# Antibody variants against a DUF4287 domain-containing protein

The target, a DUF4287 domain-containing protein: MSFQAYLDNIQTKTGKTPADFRTLAAKKGLAGPKGLLPGIKAGDVIAWLKQDFDLGHGHSMAIVALLKGMKKEGDK

The starting Fv and first template, numbered sequentially along each chain: VH: QVQLVQSGAEVKKPGSSVKVSCKASGGDFSRSQIHWVRQAPGQGLEYLGYIRVYHGKTNYNEKFKGRVTITADKSTSTAYMELSSLRSEDTAVYYCARTDNGKSGYQDYYWGQGTMVTVSS VL: DVVMTQSPLSLPVTLGQPASISCRSSQSLDDMFGGADLYWFQQRPGQSPRRLIYKVSNRFSGVPDRFSGSGSGTDFTLKISRVEAEDVGVYYCMQEDFGLLTFGQGTKLEIK

Predicted complex (target, then binder):
């Protein structure tokens, strides 16, 4: 399954786009334009995503990769 | 230490409703999920649904939509499952299971002791 | 919907011998990060289920190391290296997806 397919499934299940997650993570003090904020670990983001959106580990890691800028919309 | 204590056994007539309680202690109840699972005599585990306590959002197994209602009361750290229009096939032990977000996003699972619900005329 | 199928449904074992329980999913559970949200639970006679394994192969705290999990894709296995009398009960695999749980039918482990 491609990275874009993970993002599509997340949007189908949660109604949130990749841009929505960037905005929400910023509002939560978890991430900004340059990645995760100082002192924020991937585990903090994963816990938030499970709590608010019921994402499992794989879907949560996809959003972590997105927020870190390691992956983006359209990637395989 | 997380503990879940469920309400006592119930005997119900067909067509009535049952409401089972699940009182949680330990951890942060407001940030947990409470799942409900049942087990008919001699059978496997059957999933009913969950509530995300923080937002009050629920999600139900399609088989039980329209008959099951899951609620939570943050002030008493208690979750409830109500099953309506009871039939003899609903005779089962009903379990609550609590998941808290652990570090690294893995789910811990804690189970209640079970509540026997018997549906008979 | 994902279907979880266990085999065997009944597993008689001699004390001290190994046991192996299979769980198959109707769809791959693999994520692109090398994991799967697959769990194992144990239910002793007359008791509620108790946690054994998370994320395919990780034991929960307090679970003896004779229990191990493995697998990927659609095929997963729970192994008990040396069966003890206290291991009698029913074992369930379970898959989690967006909060919803799906259980296998269970495998009843008995001492013969």
């Amino acid at each position: 399954m491609s990275f874009q397919a993970y993002l599509d499934n997340i949007q189908t299940k949660t109604g949130k786009t990749p841009a929505d997650f960037r905005t929400l993570a910023a509002k939560k003090g978890l991430a900004g334009p340059k990645g995760l904020l100082p002192g924020i670990k991937a585990g903090d983001v994963i816990a938030w995503l499970k709590q608010d959106f019921d994402l499992g580990h794989g879907h949560s890691m996809a959003i972590v990769a997105l927020l870190k800028g390691m992956k983006k919309e359209g990637d395989k | 230490q997380v503990q879940l204590v469920q309400s006592g056994a119930e005997v119900k007539k067909p067509g009535s409703s049952v409401k089972v309680s699940c009182k949680a202690s330990g951890g942060d109840f407001s940030r947990s999920q409470i799942h409900w699972v049942r087990q008919a005599p001699g059978q496997g585990l059957e999933y009913l649904g969950y509530i995300r306590v923080y937002h009050g959002k629920t999600n139900y197994n399609e088989k039980f939509k329209g008959r099951v209602t899951i609620t939570a009361d943050k002030s008493t750290s208690t979750a409830y499952m109500e099953l309506s229009s009871l039939r003899s096939e609903d005779t089962a032990v009903y379990y609550c299971a609590r998941t808290d977000n652990g570090k690294s996003g893995y789910q811990d699972y804690y189970w209640g002791q079970g509540t026997m619900v018997t549906v008979s005329s | 919907d994902v279907v979880m199928t266990q085999s065997p449904l009944s597993l008689p074992v001699t004390l001290g011998q190994p046991a192996s329980i299979s769980c198959r999913s109707s769809q791959s559970l693999d994520d692109m990060f090398g994991g799967a949200d697959l769990y194992w639970f144990q239910q002793r006679p007359g008791q509620s289920p108790r946690r054994l394994i998370y994320k395919v192969s990780n034991r929960f705290s307090g679970v003896p190391d004779r229990f191990s999990g493995s697998g990927s894709g659609t095929d997963f296995t729970l192994k008990i290296s040396r069966v003890e009398a206290e291991d009698v009960g029913v074992y369930y695999c379970m898959q989690e997806d967006f909060g919803l749980l799906t259980f296998g039918q269970g495998t009843k482990l008995e001492i013969k």

All structures and binding changes here are computed predictions for each variant, not measurements.

## Around target Asp54 and Tyr6

What does heavy-chain Gln33→Arg do to binding?

Prediction: The change is predicted to impair binding. Gln33 hydrogen-bonds to target Asp54. Arginine could in principle pair with that carboxylate, but the mutant cannot be placed reliably on the target, so contacts do not explain the result.

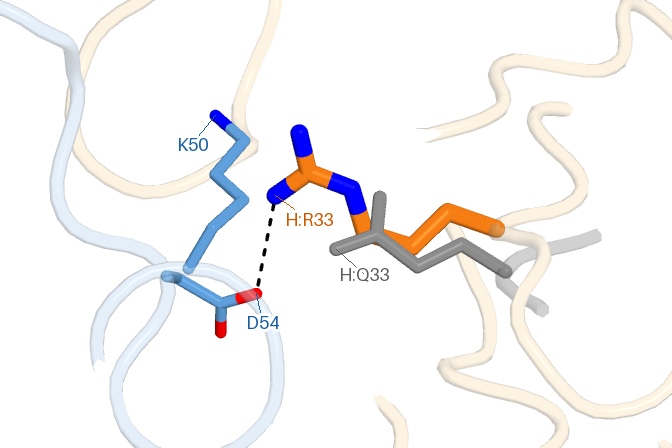
Heavy-chain Gln33→Arg near target Lys50 and Asp54, with the old side chain gray, the new one orange and target residues blue. Only one of the repeated predictions is pictured each time, with dashes for its possible hydrogen bonds; the description keeps to bonds found in a majority of the models.

How do light-chain Asp31→Asn and Glu96→Tyr fare together?

Prediction: They are predicted to impair binding greatly. Asp31 rests against target Tyr6 and Gly58 and hydrogen-bonds to the Gly58 backbone, while Glu96 forms a salt bridge with target Lys50. Both negative charges disappear, which may matter, but the mutant's binding geometry is uncertain and the two effects cannot be separated.

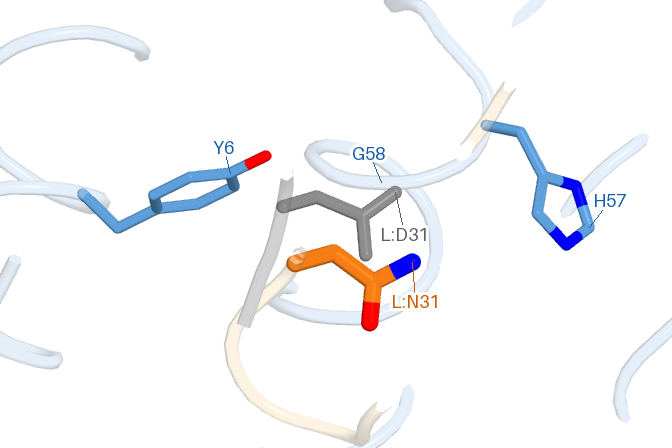
Light-chain Asp31→Asn beside target Tyr6, His57 and Gly58.

What follows from heavy-chain Gln33→Lys with light-chain Asp31→Leu?

Prediction: Binding is predicted to be severely impaired. Leucine's side chain cannot reproduce the aspartate's hydrogen bond to target Gly58, and lysine replaces a partner of target Asp54. Either could contribute, though no dependable complex emerges to show which.

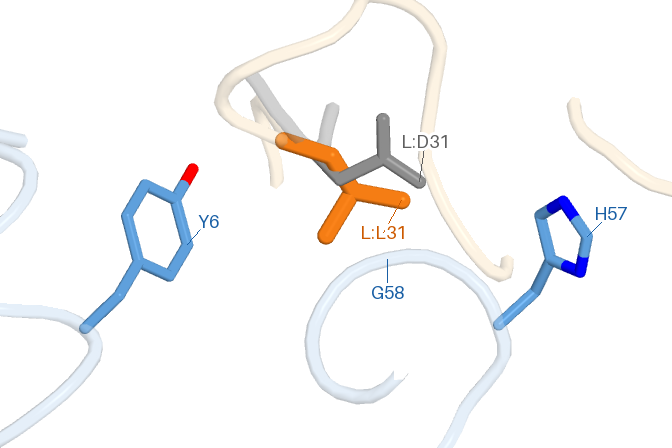
Light-chain Asp31→Leu beside target Tyr6, His57 and Gly58.

## The light-chain hydrophobic contacts and target Gln51

What if heavy-chain Tyr54→Arg joins light-chain Met32→Phe and Phe98→Leu?

Prediction: The combination is predicted to impair binding sharply. Tyr54 only grazes target Gln51, whereas Met32 lies against target Phe3 and Tyr6, and Phe98 against target Lys13, Leu55 and His59. Reshaping these two hydrophobic side chains may spoil their fit, but the new contacts cannot be determined.

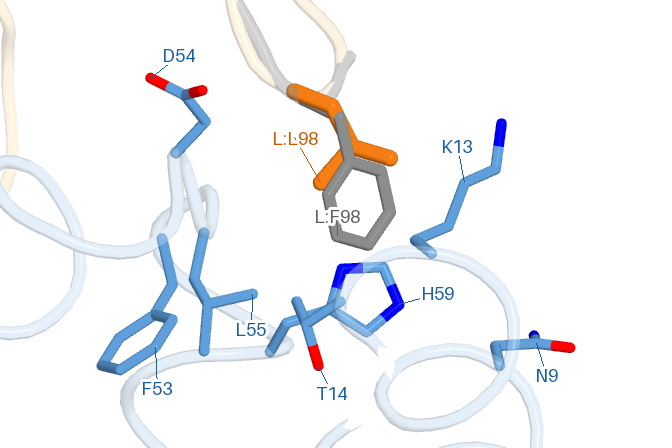
Light-chain Phe98→Leu, overlaid on the template's pose, near target Lys13, Leu55 and His59.

And if heavy-chain Tyr54→Arg comes with heavy-chain Asn101→Val?

Prediction: This pair is predicted to improve binding. Arg54 forms a salt bridge with target Asp52, despite the nearby positive charge of target Lys28. Val101 gives up asparagine's hydrogen bonds to target Gln51 and the Ala47 backbone, and sits against target Ala47 and Lys50, whose methyl and methylene groups plausibly suit it. Heavy-chain Lys57 also gains a salt bridge to target Asp54, and heavy-chain Gln107 a hydrogen bond to target Lys50. Neither change can be credited alone, and both enter the template.

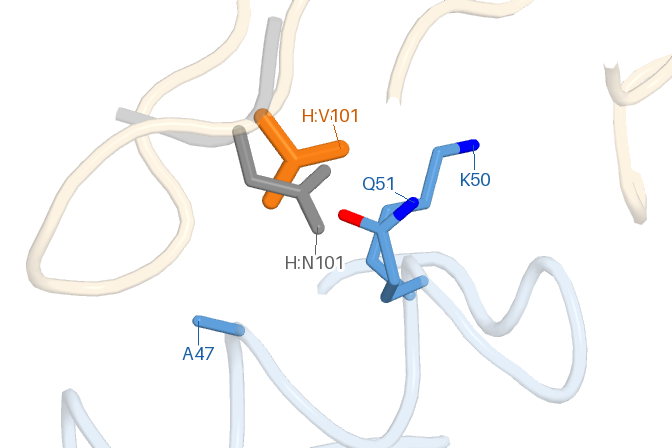
Heavy-chain Asn101→Val beside target Ala47, Lys50 and Gln51.

What is the effect of heavy-chain Arg31→Ser and Gly105→Leu with light-chain Phe98→Asn?

Prediction: A large impairment of binding is predicted, with no clear placement on the target. Serine shortens a side chain that met target Gln51, leucine adds bulk close to target Gly43, Ile46 and Ala47, and asparagine removes the ring beside target Leu55 and His59. Lost packing and crowding are both possible causes.

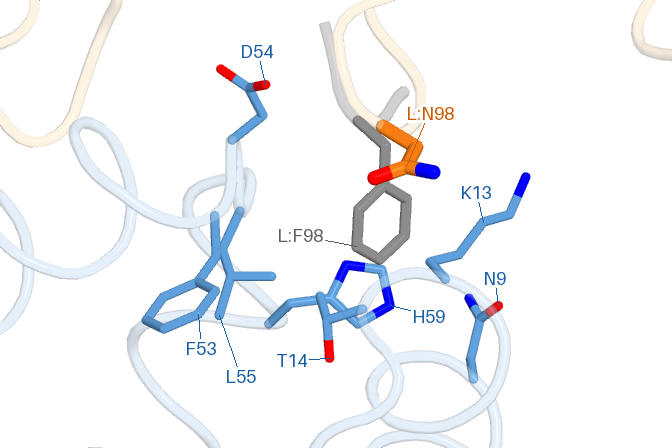
Light-chain Phe98→Asn, overlaid on the template's pose, near target Lys13, Leu55 and His59.

## The acidic patch at target Asp52 and Asp54

How does heavy-chain Gln33→Asn affect binding?

Prediction: It is predicted to improve binding greatly. Asparagine keeps the hydrogen bond to target Asp54 with a side chain one methylene shorter. Heavy-chain Arg52 now meets target Asp52 and releases the target Lys50 backbone, light-chain Asp31 gains a hydrogen bond to target His57, and heavy-chain Lys57 loses its salt bridge. The shorter amide may let the interface settle better, though the contacts do not fully explain so large a gain. This mutant becomes the template.

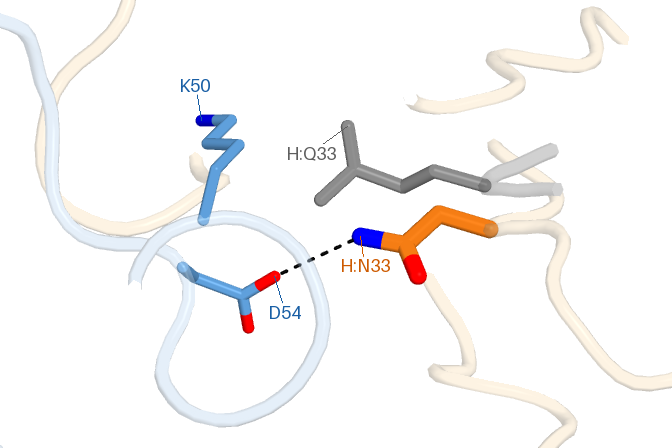
Heavy-chain Gln33→Asn near target Lys50 and Asp54.

What comes of heavy-chain Asn33→Arg, Arg54→Ser and Lys57→Arg?

Prediction: Together they are predicted to impair binding heavily. Arg33 and Arg57 both form salt bridges with target Asp54, but position 54 trades its salt bridge with target Asp52 for a hydrogen bond to target Gln51. Heavy-chain Arg52 and His55 also stop packing against target Asp52, so the losses there may outweigh the new charge pairs.

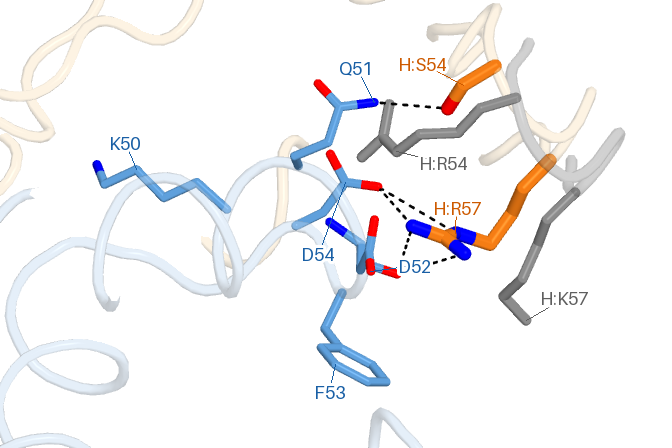
Heavy-chain Arg54→Ser and Lys57→Arg near target Gln51, Asp52 and Asp54.

What about heavy-chain Asn33→Arg and Lys57→Arg, with Arg54 left in place?

Prediction: Binding is again predicted to be strongly impaired, so the serine is not needed for a large loss. Both new arginines pair with target Asp54, yet heavy-chain Arg52 shifts from target Asp52 toward Lys50 and Gln51, and light-chain Asp31 loses its hydrogen bonds to target His57 and Gly58. Crowding this many arginines around one carboxylate may displace other contacts.

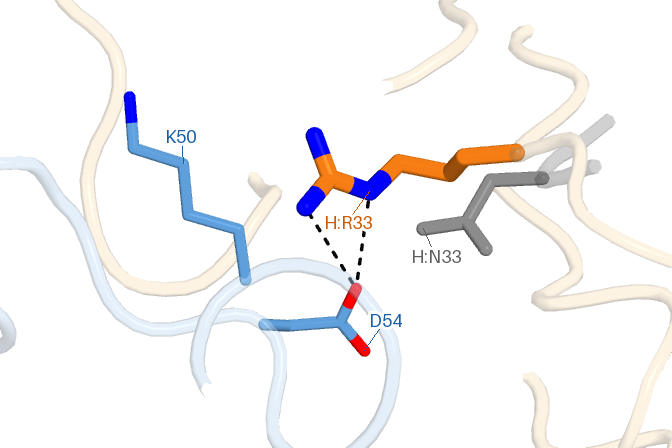
Heavy-chain Asn33→Arg near target Lys50 and Asp54.

## The helices bearing target Lys50 and Met61

How do heavy-chain Val101→Ile and Ser104→Tyr perform with light-chain Phe33→Met?

Prediction: These changes are predicted to impair binding markedly. Ile101 touches the same residues as valine, and Tyr104, like serine, hardly reaches the target. Met33 keeps only target Met61 from the ring's contacts with Gly58, Met61 and Ala62, and light-chain Asp31 loses contacts with target Tyr6 and His57. The missing ring is a plausible cause, but this mutant does not isolate it.

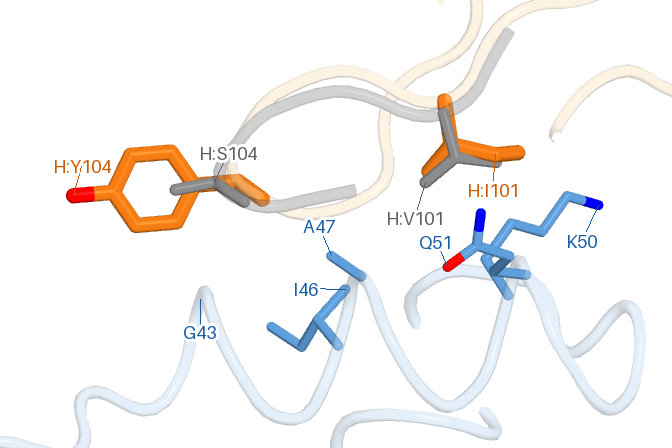
Heavy-chain Val101→Ile and Ser104→Tyr near target Gly43, Ile46, Ala47, Lys50 and Gln51.

What happens with heavy-chain Arg31→Lys and Arg52→Ser?

Prediction: The pair is predicted to impair binding greatly. Lys31 preserves the contact with target Gln51. Ser52 only brushes that residue, whereas Arg52 formed a salt bridge with target Asp54 and a hydrogen bond to the target Asp52 backbone. Heavy-chain Gln107 and light-chain Glu96 also lose their bonds to target Lys50. The lost reach and charge at position 52 may be responsible, though the changes are not tested separately.

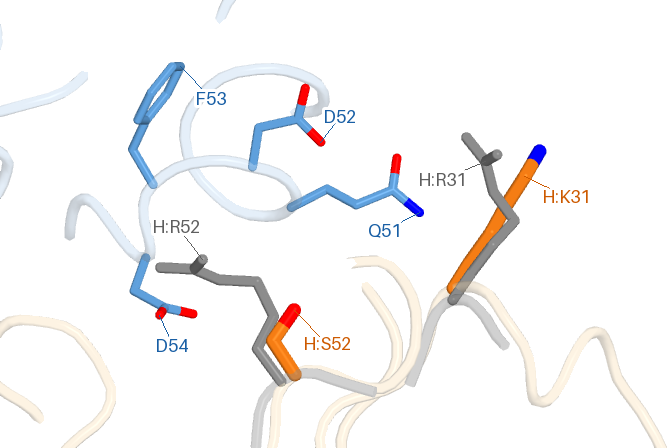
Heavy-chain Arg52→Ser and Arg31→Lys near target Gln51, Asp52 and Asp54.

What does light-chain Phe33→Ala do on its own?

Prediction: It is predicted to impair binding severely. Alanine just skims target His57 and Met61, and light-chain Asp31 loses its packing against target Tyr6 and its hydrogen bonds to target His57 and Gly58. New contacts, including a salt bridge from light-chain Asp97 to target Lys13, do not compensate. The ring probably both covers the helix surface and steadies its own loop.

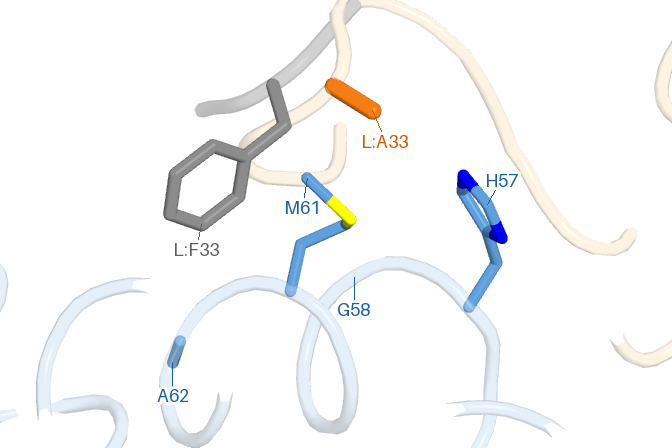
Light-chain Phe33→Ala beside target His57, Gly58, Met61 and Ala62.

And light-chain Phe33→Tyr?

Prediction: Binding is predicted to stay about the same. Tyrosine covers target Gly58, Met61 and Ala62 as phenylalanine does, suggesting that the ring matters and the hydroxyl adds little. The template keeps phenylalanine.

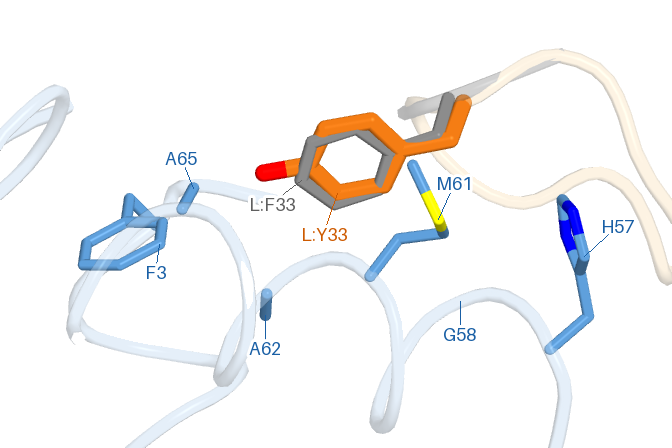
Light-chain Phe33→Tyr beside target Phe3, Gly58, Met61, Ala62 and Ala65.

## The target's Asp54 loop and its flanks

What results from heavy-chain Asn33→Arg with light-chain Asp30→Ser and Leu101→Trp?

Prediction: The set is predicted to improve binding. Where Asn33 hydrogen-bonded to target Asp54, Arg33 forms a salt bridge, lies against target Gln51 and hydrogen-bonds to the backbone of target Lys50 and Gln51. Ser30, like aspartate, scarcely meets target Tyr6, and neither leucine nor tryptophan at light-chain 101 makes a lasting target contact. Earlier mutants with heavy-chain Arg33 are predicted to bind worse than their templates, so its value seems to depend on its surroundings, perhaps including these light-chain changes. All three enter the template.

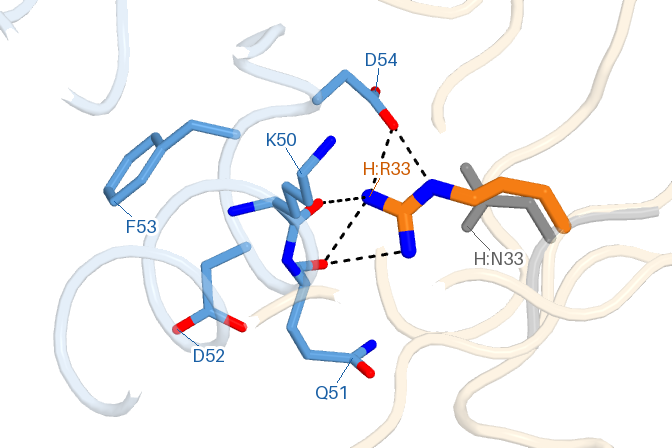
Heavy-chain Asn33→Arg near target Lys50, Gln51 and Asp54.

How does heavy-chain Tyr50→Asn fare with light-chain Phe33→Glu and Gly99→Asn?

Prediction: Binding is predicted to be greatly impaired, and the mutant has no trustworthy modelled position. Tyr50 packs against and hydrogen-bonds to target Asp54, which Gly99 lightly touches. Phe33 in this template spans target Phe3, Gly58, Met61, Ala62 and Ala65. A carboxylate probably suits that nonpolar patch poorly, though either of the other changes could also contribute.

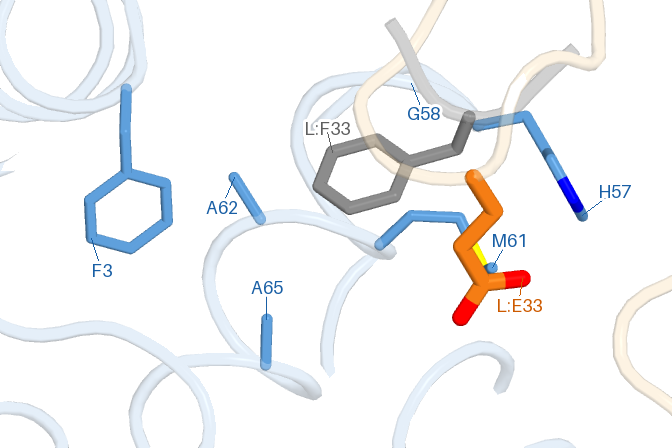
Light-chain Phe33→Glu beside target Phe3, Gly58, Met61, Ala62 and Ala65.

## The whole interface

The best design carries heavy-chain Gln33→Arg, Tyr54→Arg and Asn101→Val with light-chain Asp30→Ser and Leu101→Trp. It is predicted to bind far better than the start, through a confidently modelled interface.

Its sequence: VH: QVQLVQSGAEVKKPGSSVKVSCKASGGDFSRSRIHWVRQAPGQGLEYLGYIRVRHGKTNYNEKFKGRVTITADKSTSTAYMELSSLRSEDTAVYYCARTDVGKSGYQDYYWGQGTMVTVSS VL: DVVMTQSPLSLPVTLGQPASISCRSSQSLSDMFGGADLYWFQQRPGQSPRRLIYKVSNRFSGVPDRFSGSGSGTDFTLKISRVEAEDVGVYYCMQEDFGLWTFGQGTKLEIK

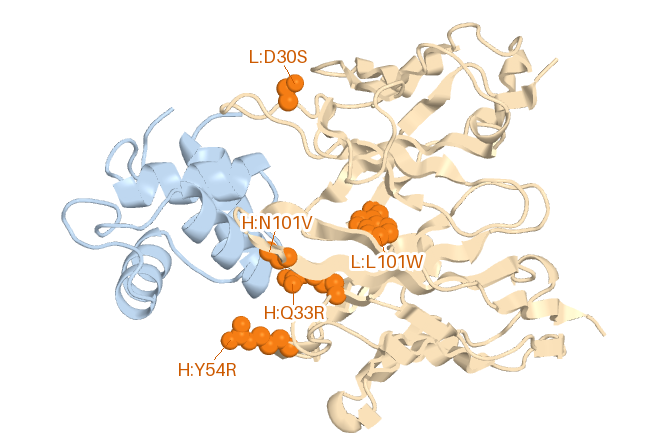
The final complex, with the target pale blue, the binder pale orange and side chains that differ from the start as orange spheres.

On the heavy chain, the predictions favor polar and positive side chains facing the target's acidic patch. Arg33, Tyr50 and Arg52 engage target Asp54, while Arg54 pairs with target Asp52. At position 33, asparagine is the one change shown to help on its own, and arginine is favored in only one of the combinations tried. Nearby, the compact, nonpolar Val101 lies along target Ala47, Lys50 and Gln51.

On the light chain, they favor an aromatic ring, phenylalanine or tyrosine, at position 33 over target Gly58, Met61 and Ala62. Less directly, since the evidence comes from combined changes, they favor keeping Asp31 for hydrogen bonds to target His57 and Gly58, Met32 against target Phe3 and Tyr6, and Phe98 against target Ile10, Lys13, Leu55 and His59.

The predictions argue against removing either of these light-chain rings, shortening heavy-chain Arg52, or placing arginines at heavy-chain 33 and 57 together. Extra salt bridges do not ensure better predicted binding when existing packing and hydrogen bonds are lost.